Q: What surface of the target does the binder cover?

A: The target is a VapC family toxin from a Mesorhizobium type II toxin-antitoxin system. The binder, a nanobody, covers two short strands and the neighbouring loops and helices. All structures and binding outcomes here are computed, not measured.

Q: The target sequence is: MYLLDTQALTDLVSGSKNAIRDRVERAEMQDHDVKASVVSFGLLKARILAMSDPSARDVWERRFEVARRKMRASGDLLEVSEATAMEFAFLYGLDLFRGNAAGQAIPLGDGDLLVLATAISEGFTLLTNDAQGYAEAIRNRGLLVEQV

The starting nanobody is: DVQLVESGGGLVQPGGSLRLSCAASGRTSSIKWMGWFRQAPGKAREFVVAINWDGFILDAVSLEGRFTISRDNAKNTVYLQINSLRPEDTAVYYCASTNGPRAARRILNGEPNYWGQGTLVTVSS

This is the structural model for those sequences.
């Protein structure tokens, strides 16, 4: 069972050929489930709503809805469970990061902490394009990752 | 307890470079982040840059890459290389460290556990 982090979901939705899209296609050919959290979809939606270019925003909105409906229909769109909320509390004190477009490390926001907590509480392997910022969760909470 | 001792401040000309050092002593194994703040005359103290033992760097976007942090883990020392110095870089530079939960967020928010005494950098012709 695989769970996309928010950036991996963004890459999947982008419509561009990329390593995440290729990896998800391979998993689907092997009949392996690839899931995403409602929280990642919410974070991506917020990013789409903030786009200043209306035509780019419209393209992303259409791709977003196709991906969201597909995952809902297949049972791959995950809610936040009580177990996930409890795991979030353990991650809250850790130093966990993502990169921004400029390559700077940025502490994960609470939404992305909930995404990592989902992977841990469900026992799923997190698919990501950059696992470097997750080291404390891997070491202290048993987060399973595959960097694509 | 952690003690932080800065060195390397002084007078430099615009366009010059300076390297500040901060040596940590005491309970150094508890340190998660070390970094630098600065306080210009009449201004609030502001975050500059920090680094952890894994080499992750948190930096202030407004400084545009002129400030480079590095460390020597064996000496529990961090260095701040300041290049292309400008008169507005004149400030007291403070070393800071954080430990415990949410250490990265606390140093970014100006809430570290320990401060050095500061070292003055003056940029003037």
């Amino acid at each position: 069972m695989y769970l996309l982090d928010t950036q991996a979901l963004t890459d999947l939705v982008s419509g561009s050929k990329n390593a995440i899209r290729d990896r998800v296609e391979r998993a689907e050919m092997q009949d392996h489930d690839v899931k995403a959290s409602v929280v990642s979809f919410g974070l991506l939606k917020a990013r789409i709503l903030a786009m200043s270019d209306p035509s780019a925003r419209d393209v992303w909105e259409r791709r977003f809805e196709v991906a969201r409906r597909k995952m809902r229909a297949s049972g791959d769109l995950l809610e936040v469970s009580e177990a996930t909320a409890m795991e979030f509390a353990f991650l809250y004190g850790l130093d966990l990061f993502r990169g921004n477009a400029a390559g700077q490390a940025i502490p994960l926001g609470d939404g992305d902490l909930l995404v990592l907590a989902t992977a841990i509480s469900e026992g799923f392997t997190l698919l990501t394009n950059d696992a470097q910022g997750y080291a404390e969760a891997i070491r202290n909470r048993g987060l399973l990752v595959e960097q694509v | 307890d952690v003690q932080l001792v800065e060195s390397g401040g002084g007078l430099v000309q615009p366009g010059g470079s300076l390297r500040l050092s901060c040596a940590a002593s005491g309970r150094t194994s508890s340190i998660k982040w070390m970094g630098w703040f600065r306080q210009a005359p009449g201004k609030a103290r502001e975050f500059v840059v920090a680094i952890n033992w894994d080499g992750f760097i948190l930096d202030a976007v407004s400084l545009e890459g002129r400030f480079t942090i590095s460390r020597d883990n064996a000496k529990n020392t961090v260095y701040l290389q300041i290049n292309s110095l400008r008169p507005e870089d004149t400030a007291v530079y403070y070393c800071a460290s954080t430990n415990g939960p949410r250490a990265a967020r606390r140093i970014l928010n100006g809430e570290p556990n320990y401060w050095g005494q500061g070292t003055l950098v003056t940029v003037s012709s």

Numbering runs sequentially along each chain. What does the first trial change?

A: Each trial modifies the incumbent, the best design so far, and is compared with it. This one makes W33N in CDR1, F56W in CDR2 and A104I in CDR3. All three original residues touch target F97. W33 and the backbone of A104 also hydrogen-bond to target D95, while F56 meets target A105, Q132 and G133.

The variant is predicted to bind far worse and has no reliable pose. Reshaping so much around F97 may be disruptive, but no single substitution can be blamed.

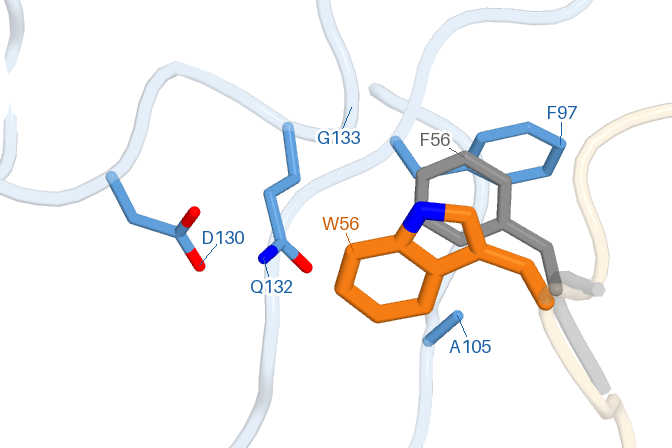
F56W overlaid on the incumbent's pose near target F97, A105 and Q132, with the old side chain gray, the new one orange and target residues blue. These views use one predicted model apiece and draw its polar contacts as dashes; some don't hold up in repeat predictions, and the text doesn't count them.

Q: What about R102N with A104Y?

A: In CDR3, R102 lies against target Y92 and G93, hydrogen-bonding to both backbones, and A104 sits against target D95 and F97. Predicted binding is far worse, with no trustworthy placement. Asparagine may lack arginine's reach, or tyrosine may crowd the site.

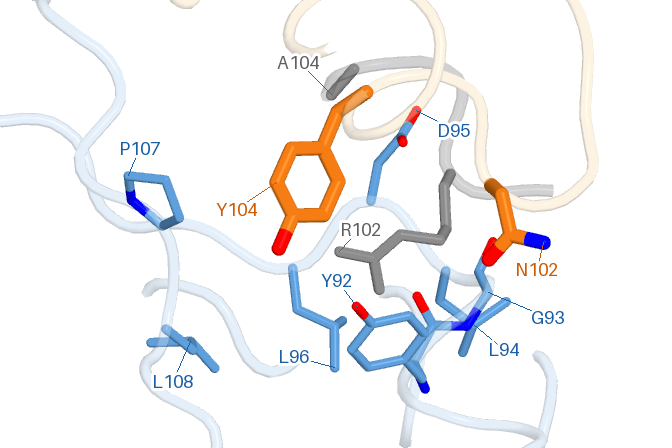
A104Y and R102N near target Y92, G93, D95 and P107.

Q: And L58H, R102W and A104P?

A: L58 in CDR2 rests on target F97 and A105, while R102 and A104 hold the target's Y92 to D95 stretch. This too is predicted to bind far worse, and its pose is uncertain. Proline has no backbone NH to donate, which could upset the bond to D95, though the other substitutions may also matter.

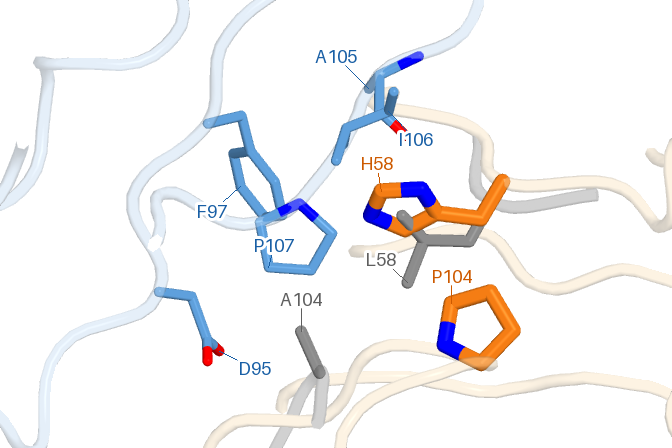
L58H and A104P overlaid on the incumbent's pose near target D95, F97 and A105.

Q: How do F56S, I57T and A104M fare?

A: F56 and A104 share target F97, and I57 only grazes target A105. The model predicts far worse binding and settles on no clear arrangement. Losing the aromatic ring at 56 is a plausible cause, since serine covers much less surface.

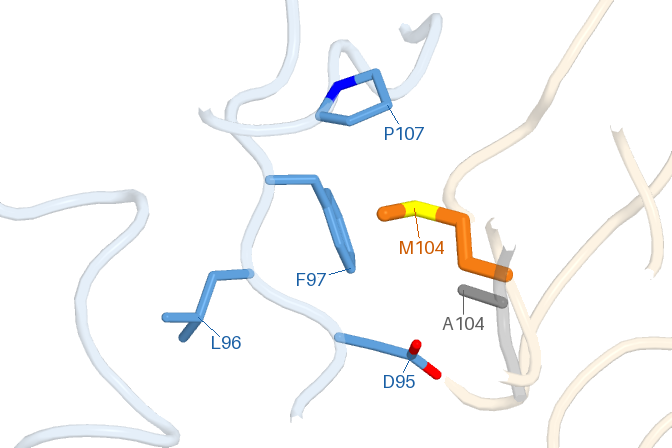
A104M near target D95, F97 and P107.

Q: What happens with D59E, A104L and L108V?

A: D59 in CDR2 hydrogen-bonds to target Q104, A104 contacts target D95 and F97, and the binder's L108 in CDR3 leans on target P107. The trio is predicted to bind far worse, without a dependable pose. Even conservative substitutions alter length and branching, which might spoil a close fit.

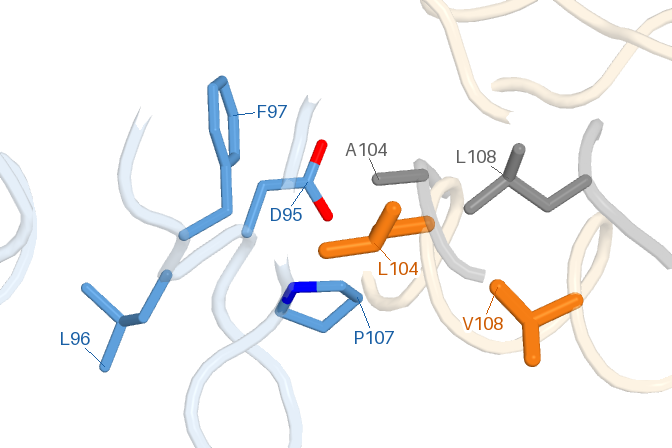
A104L and L108V near target D95, F97 and P107.

Q: And K32E, D59E and L108S?

A: K32 in CDR1 forms salt bridges with target D95 and E136, while the other two touch target Q104 and P107. Far worse binding is predicted, and the placement is unresolved. Glutamate facing two acids would probably be repelled, although its effect is not isolated.

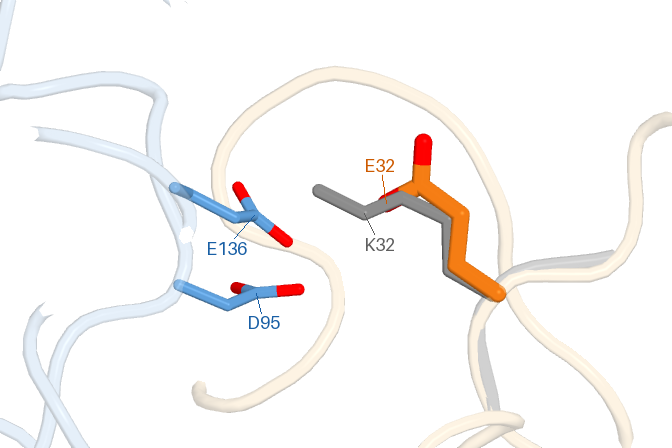
K32E overlaid on the incumbent's pose near target D95 and E136.

Q: What about F56W with I57T?

A: F56 covers target F97, A105, Q132 and G133, and I57 brushes A105. The pair is predicted to bind better and becomes the incumbent.

W56 trades target G133 for G99, G103 and Q104, and T57 makes backbone-to-backbone hydrogen bonds with target G103 and A105. L58 gains target P107, though it and W33 lose F97, and K32 loses its bridge to D95. The broader ring and strand-like pairing may outweigh those losses. Each substitution appeared earlier in an unsuccessful trio, so context evidently matters.

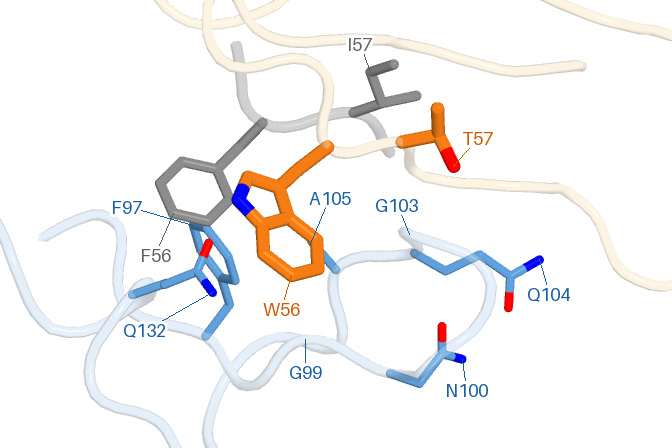
F56W and I57T near target F97, G99, G103, Q104 and A105.

Q: What do N52G and A103L do?

A: N52 in CDR2 has no consistent target contact, and A103 in CDR3 just reaches target D95. The result is predicted to bind far worse, with no convincing pose. Those sparse contacts do not explain it, though glycine might loosen CDR2 or leucine might crowd D95.

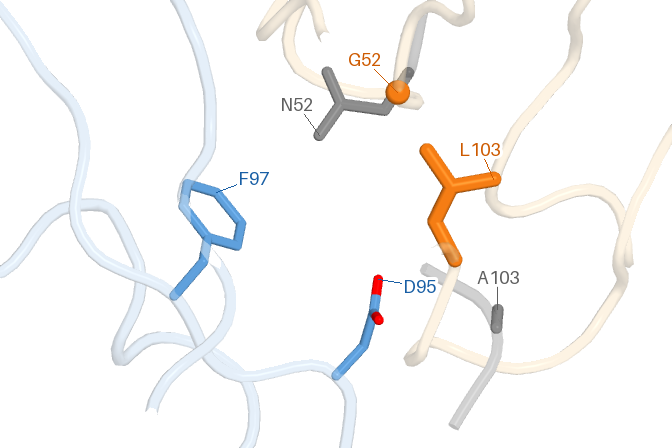
A103L and N52G overlaid on the incumbent's pose near target D95 and F97.

Q: And A104M with N113D?

A: In the incumbent, A104 offers only its backbone hydrogen bond to target D95, and N113 in CDR3 has no regular contact. Predicted binding is better, so both substitutions carry forward.

M104 keeps that bond and lies against target D95, F97 and P107, while D113 makes no lasting contact. K32 regains its bridge to D95 and D59 hydrogen-bonds to target Q104, but binder R105 and L108 lose P107. Flexible, unbranched methionine may suit this largely nonpolar patch, though D113 could contribute. With I57T and A104M both now accepted, suspicion for the fourth trial falls on F56S.

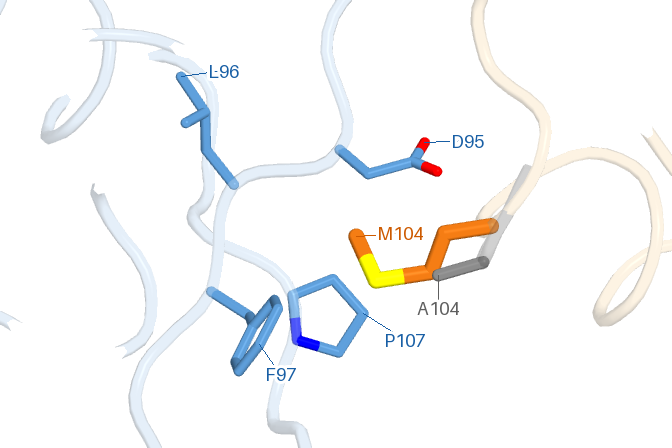
A104M near target D95, F97 and P107.

Q: How about G55L and R105G?

A: G55 in CDR2 skims target G103, and R105 in CDR3 hydrogen-bonds to the backbone of target L108. This variant is predicted to bind worse.

L55 still only skims G103, and G105 has no stable contact. R102 loses its bond to target Y92 and its packing on G93, and D59 no longer rests on target Q104. Removing the arginine may leave CDR3 less firmly anchored.

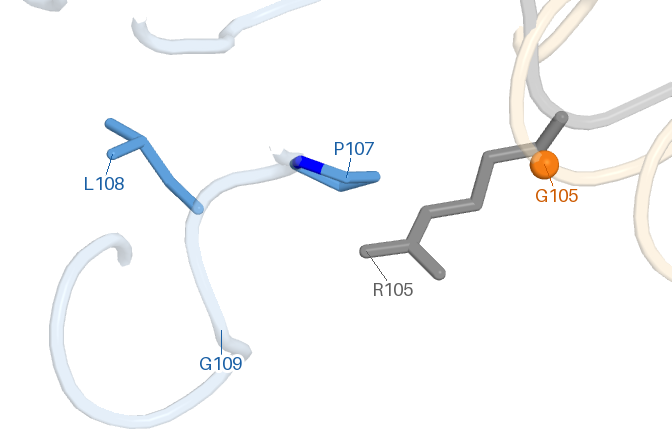
R105G near target P107, L108 and G109.

Q: And P101A with R102H?

A: P101 in CDR3 lightly touches target G93, while R102 packs and hydrogen-bonds at target Y92 and G93. The prediction is for worse binding.

A101 keeps the light touch, but H102 retains only packing on Y92. R105 picks up target Y92 and D110, while K32 loses both salt bridges and W56 loses target Q132. Histidine may be too short to replace arginine's bonding.

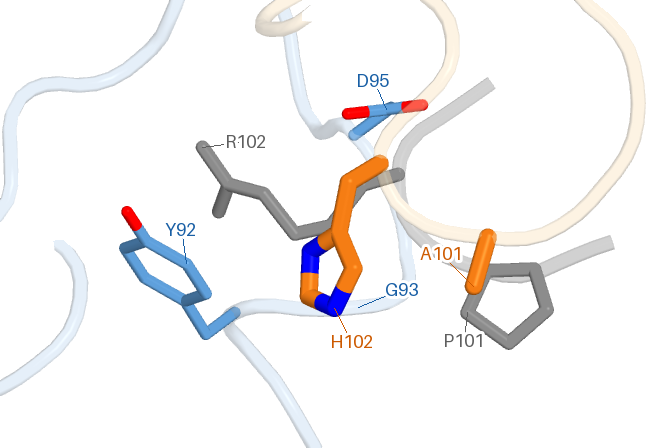
R102H and P101A near target Y92, G93 and D95.

Q: What follows from T57R, P101H and M104K?

A: T57 pairs with the backbone of target G103 and A105, P101 grazes target G93, and M104 contacts target D95, F97 and P107. The combination is predicted to bind far worse and cannot be placed reliably. Lysine's charge may be unwelcome beside F97 and P107, or arginine may disturb the backbone pairing.

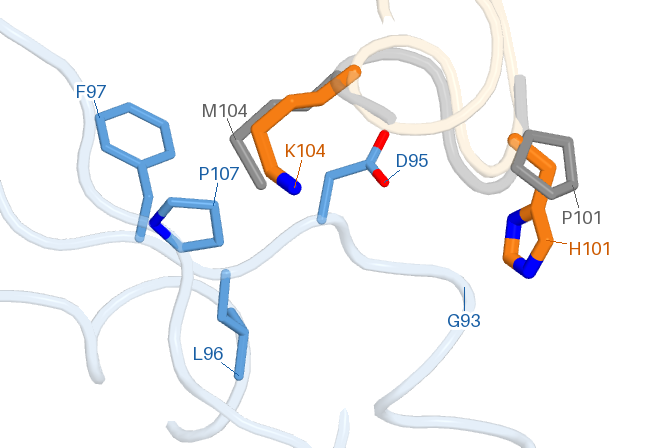
M104K and P101H near target G93, D95, F97 and P107.

Q: What about W53R, N99V and P101R?

A: Neither W53 in CDR2 nor N99 in CDR3 touches the target consistently, and P101 only brushes target G93. The variant is predicted to bind better and takes over as incumbent.

R53 and V99 make no regular contact either, and R101 still just brushes G93, so contacts do not explain the gain. Loop shape or added positive charge near the target's acids might be responsible.

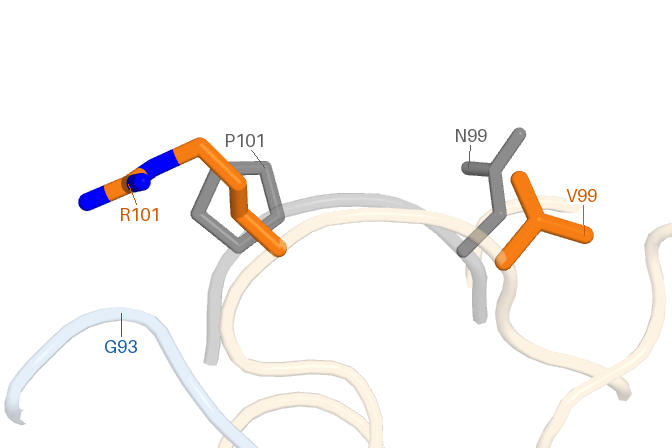
P101R and N99V near target G93.

Q: And K32Y, W56L and A103G?

A: K32 now rests on target D95 and bridges to E136, W56 spreads over target F97, G99, G103, Q104 and Q132, and A103's backbone hydrogen-bonds to D95. Binding is predicted to be far worse, with no credible pose. Losing a charge pair, shrinking the ring to leucine and loosening CDR3 could each contribute.

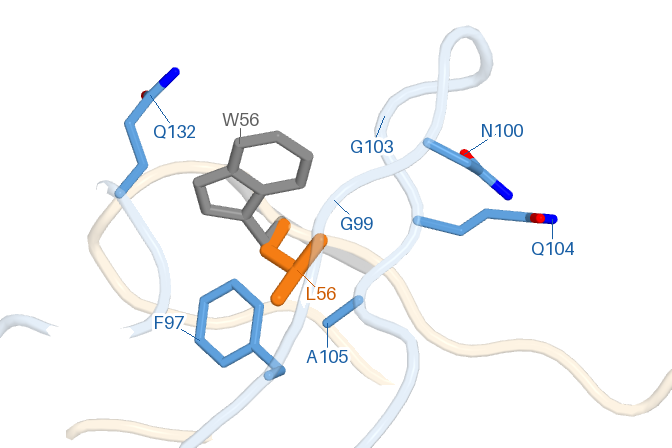
W56L overlaid on the incumbent's pose near target F97, G99, G103, Q104 and Q132.

Q: How do K32R and R102P fare?

A: K32 engages target D95 and E136, and R102 holds target Y92 and G93. The pair is predicted to bind worse.

R32 keeps the charge but no persistent contact, and P102 only rests on G93. R105 exchanges its bond to target L108 for contacts with Y92 and D110, and L58 gains target P107. Charge alone seems insufficient at 32, and proline cannot donate arginine's hydrogen bonds.

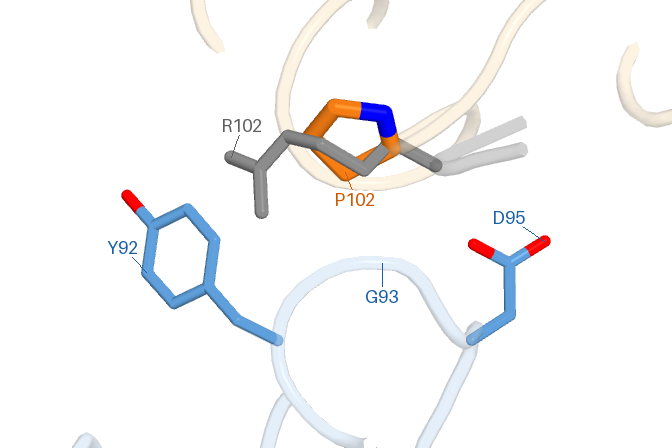
R102P near target Y92, G93 and D95.

Q: Which design is best overall?

A: The one from trial 13, carrying W53R, F56W, I57T, N99V, P101R, A104M and N113D. It is predicted to bind far better than the start, with a confidently modelled interface.

Its sequence is: DVQLVESGGGLVQPGGSLRLSCAASGRTSSIKWMGWFRQAPGKAREFVVAINRDGWTLDAVSLEGRFTISRDNAKNTVYLQINSLRPEDTAVYYCASTVGRRAMRRILNGEPDYWGQGTLVTVSS

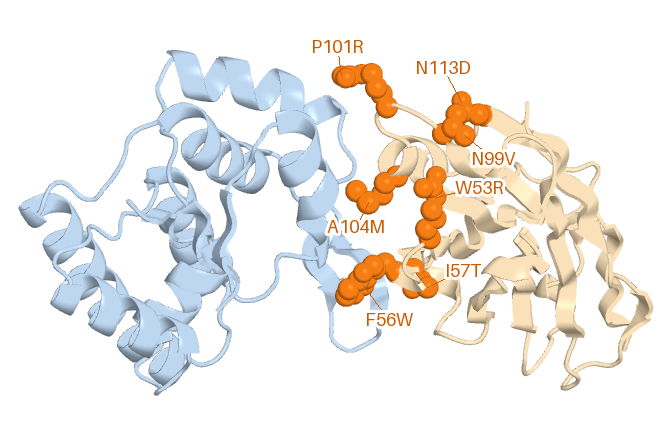
The final complex, with the target pale blue, the binder pale orange and side chains that differ from the start as orange spheres.

Q: What does this target want from a binder?

A: The predictions favor a broad aromatic at binder position 56 over target F97, with T57 pairing backbones with target G103 and A105. They favor methionine at 104 between target F97 and P107, and hydrogen bonds to target D95 from W33 and the backbones of 103 and 104. Lysine at 32 faces target E136, while arginines at 102 and 105 reach the backbones of target Y92 and L108.

They disfavor replacing that lysine or those arginines, shrinking position 56, or putting branched, aromatic, charged or proline residues at 104. Every trial combines substitutions, so these preferences for individual positions remain inferences.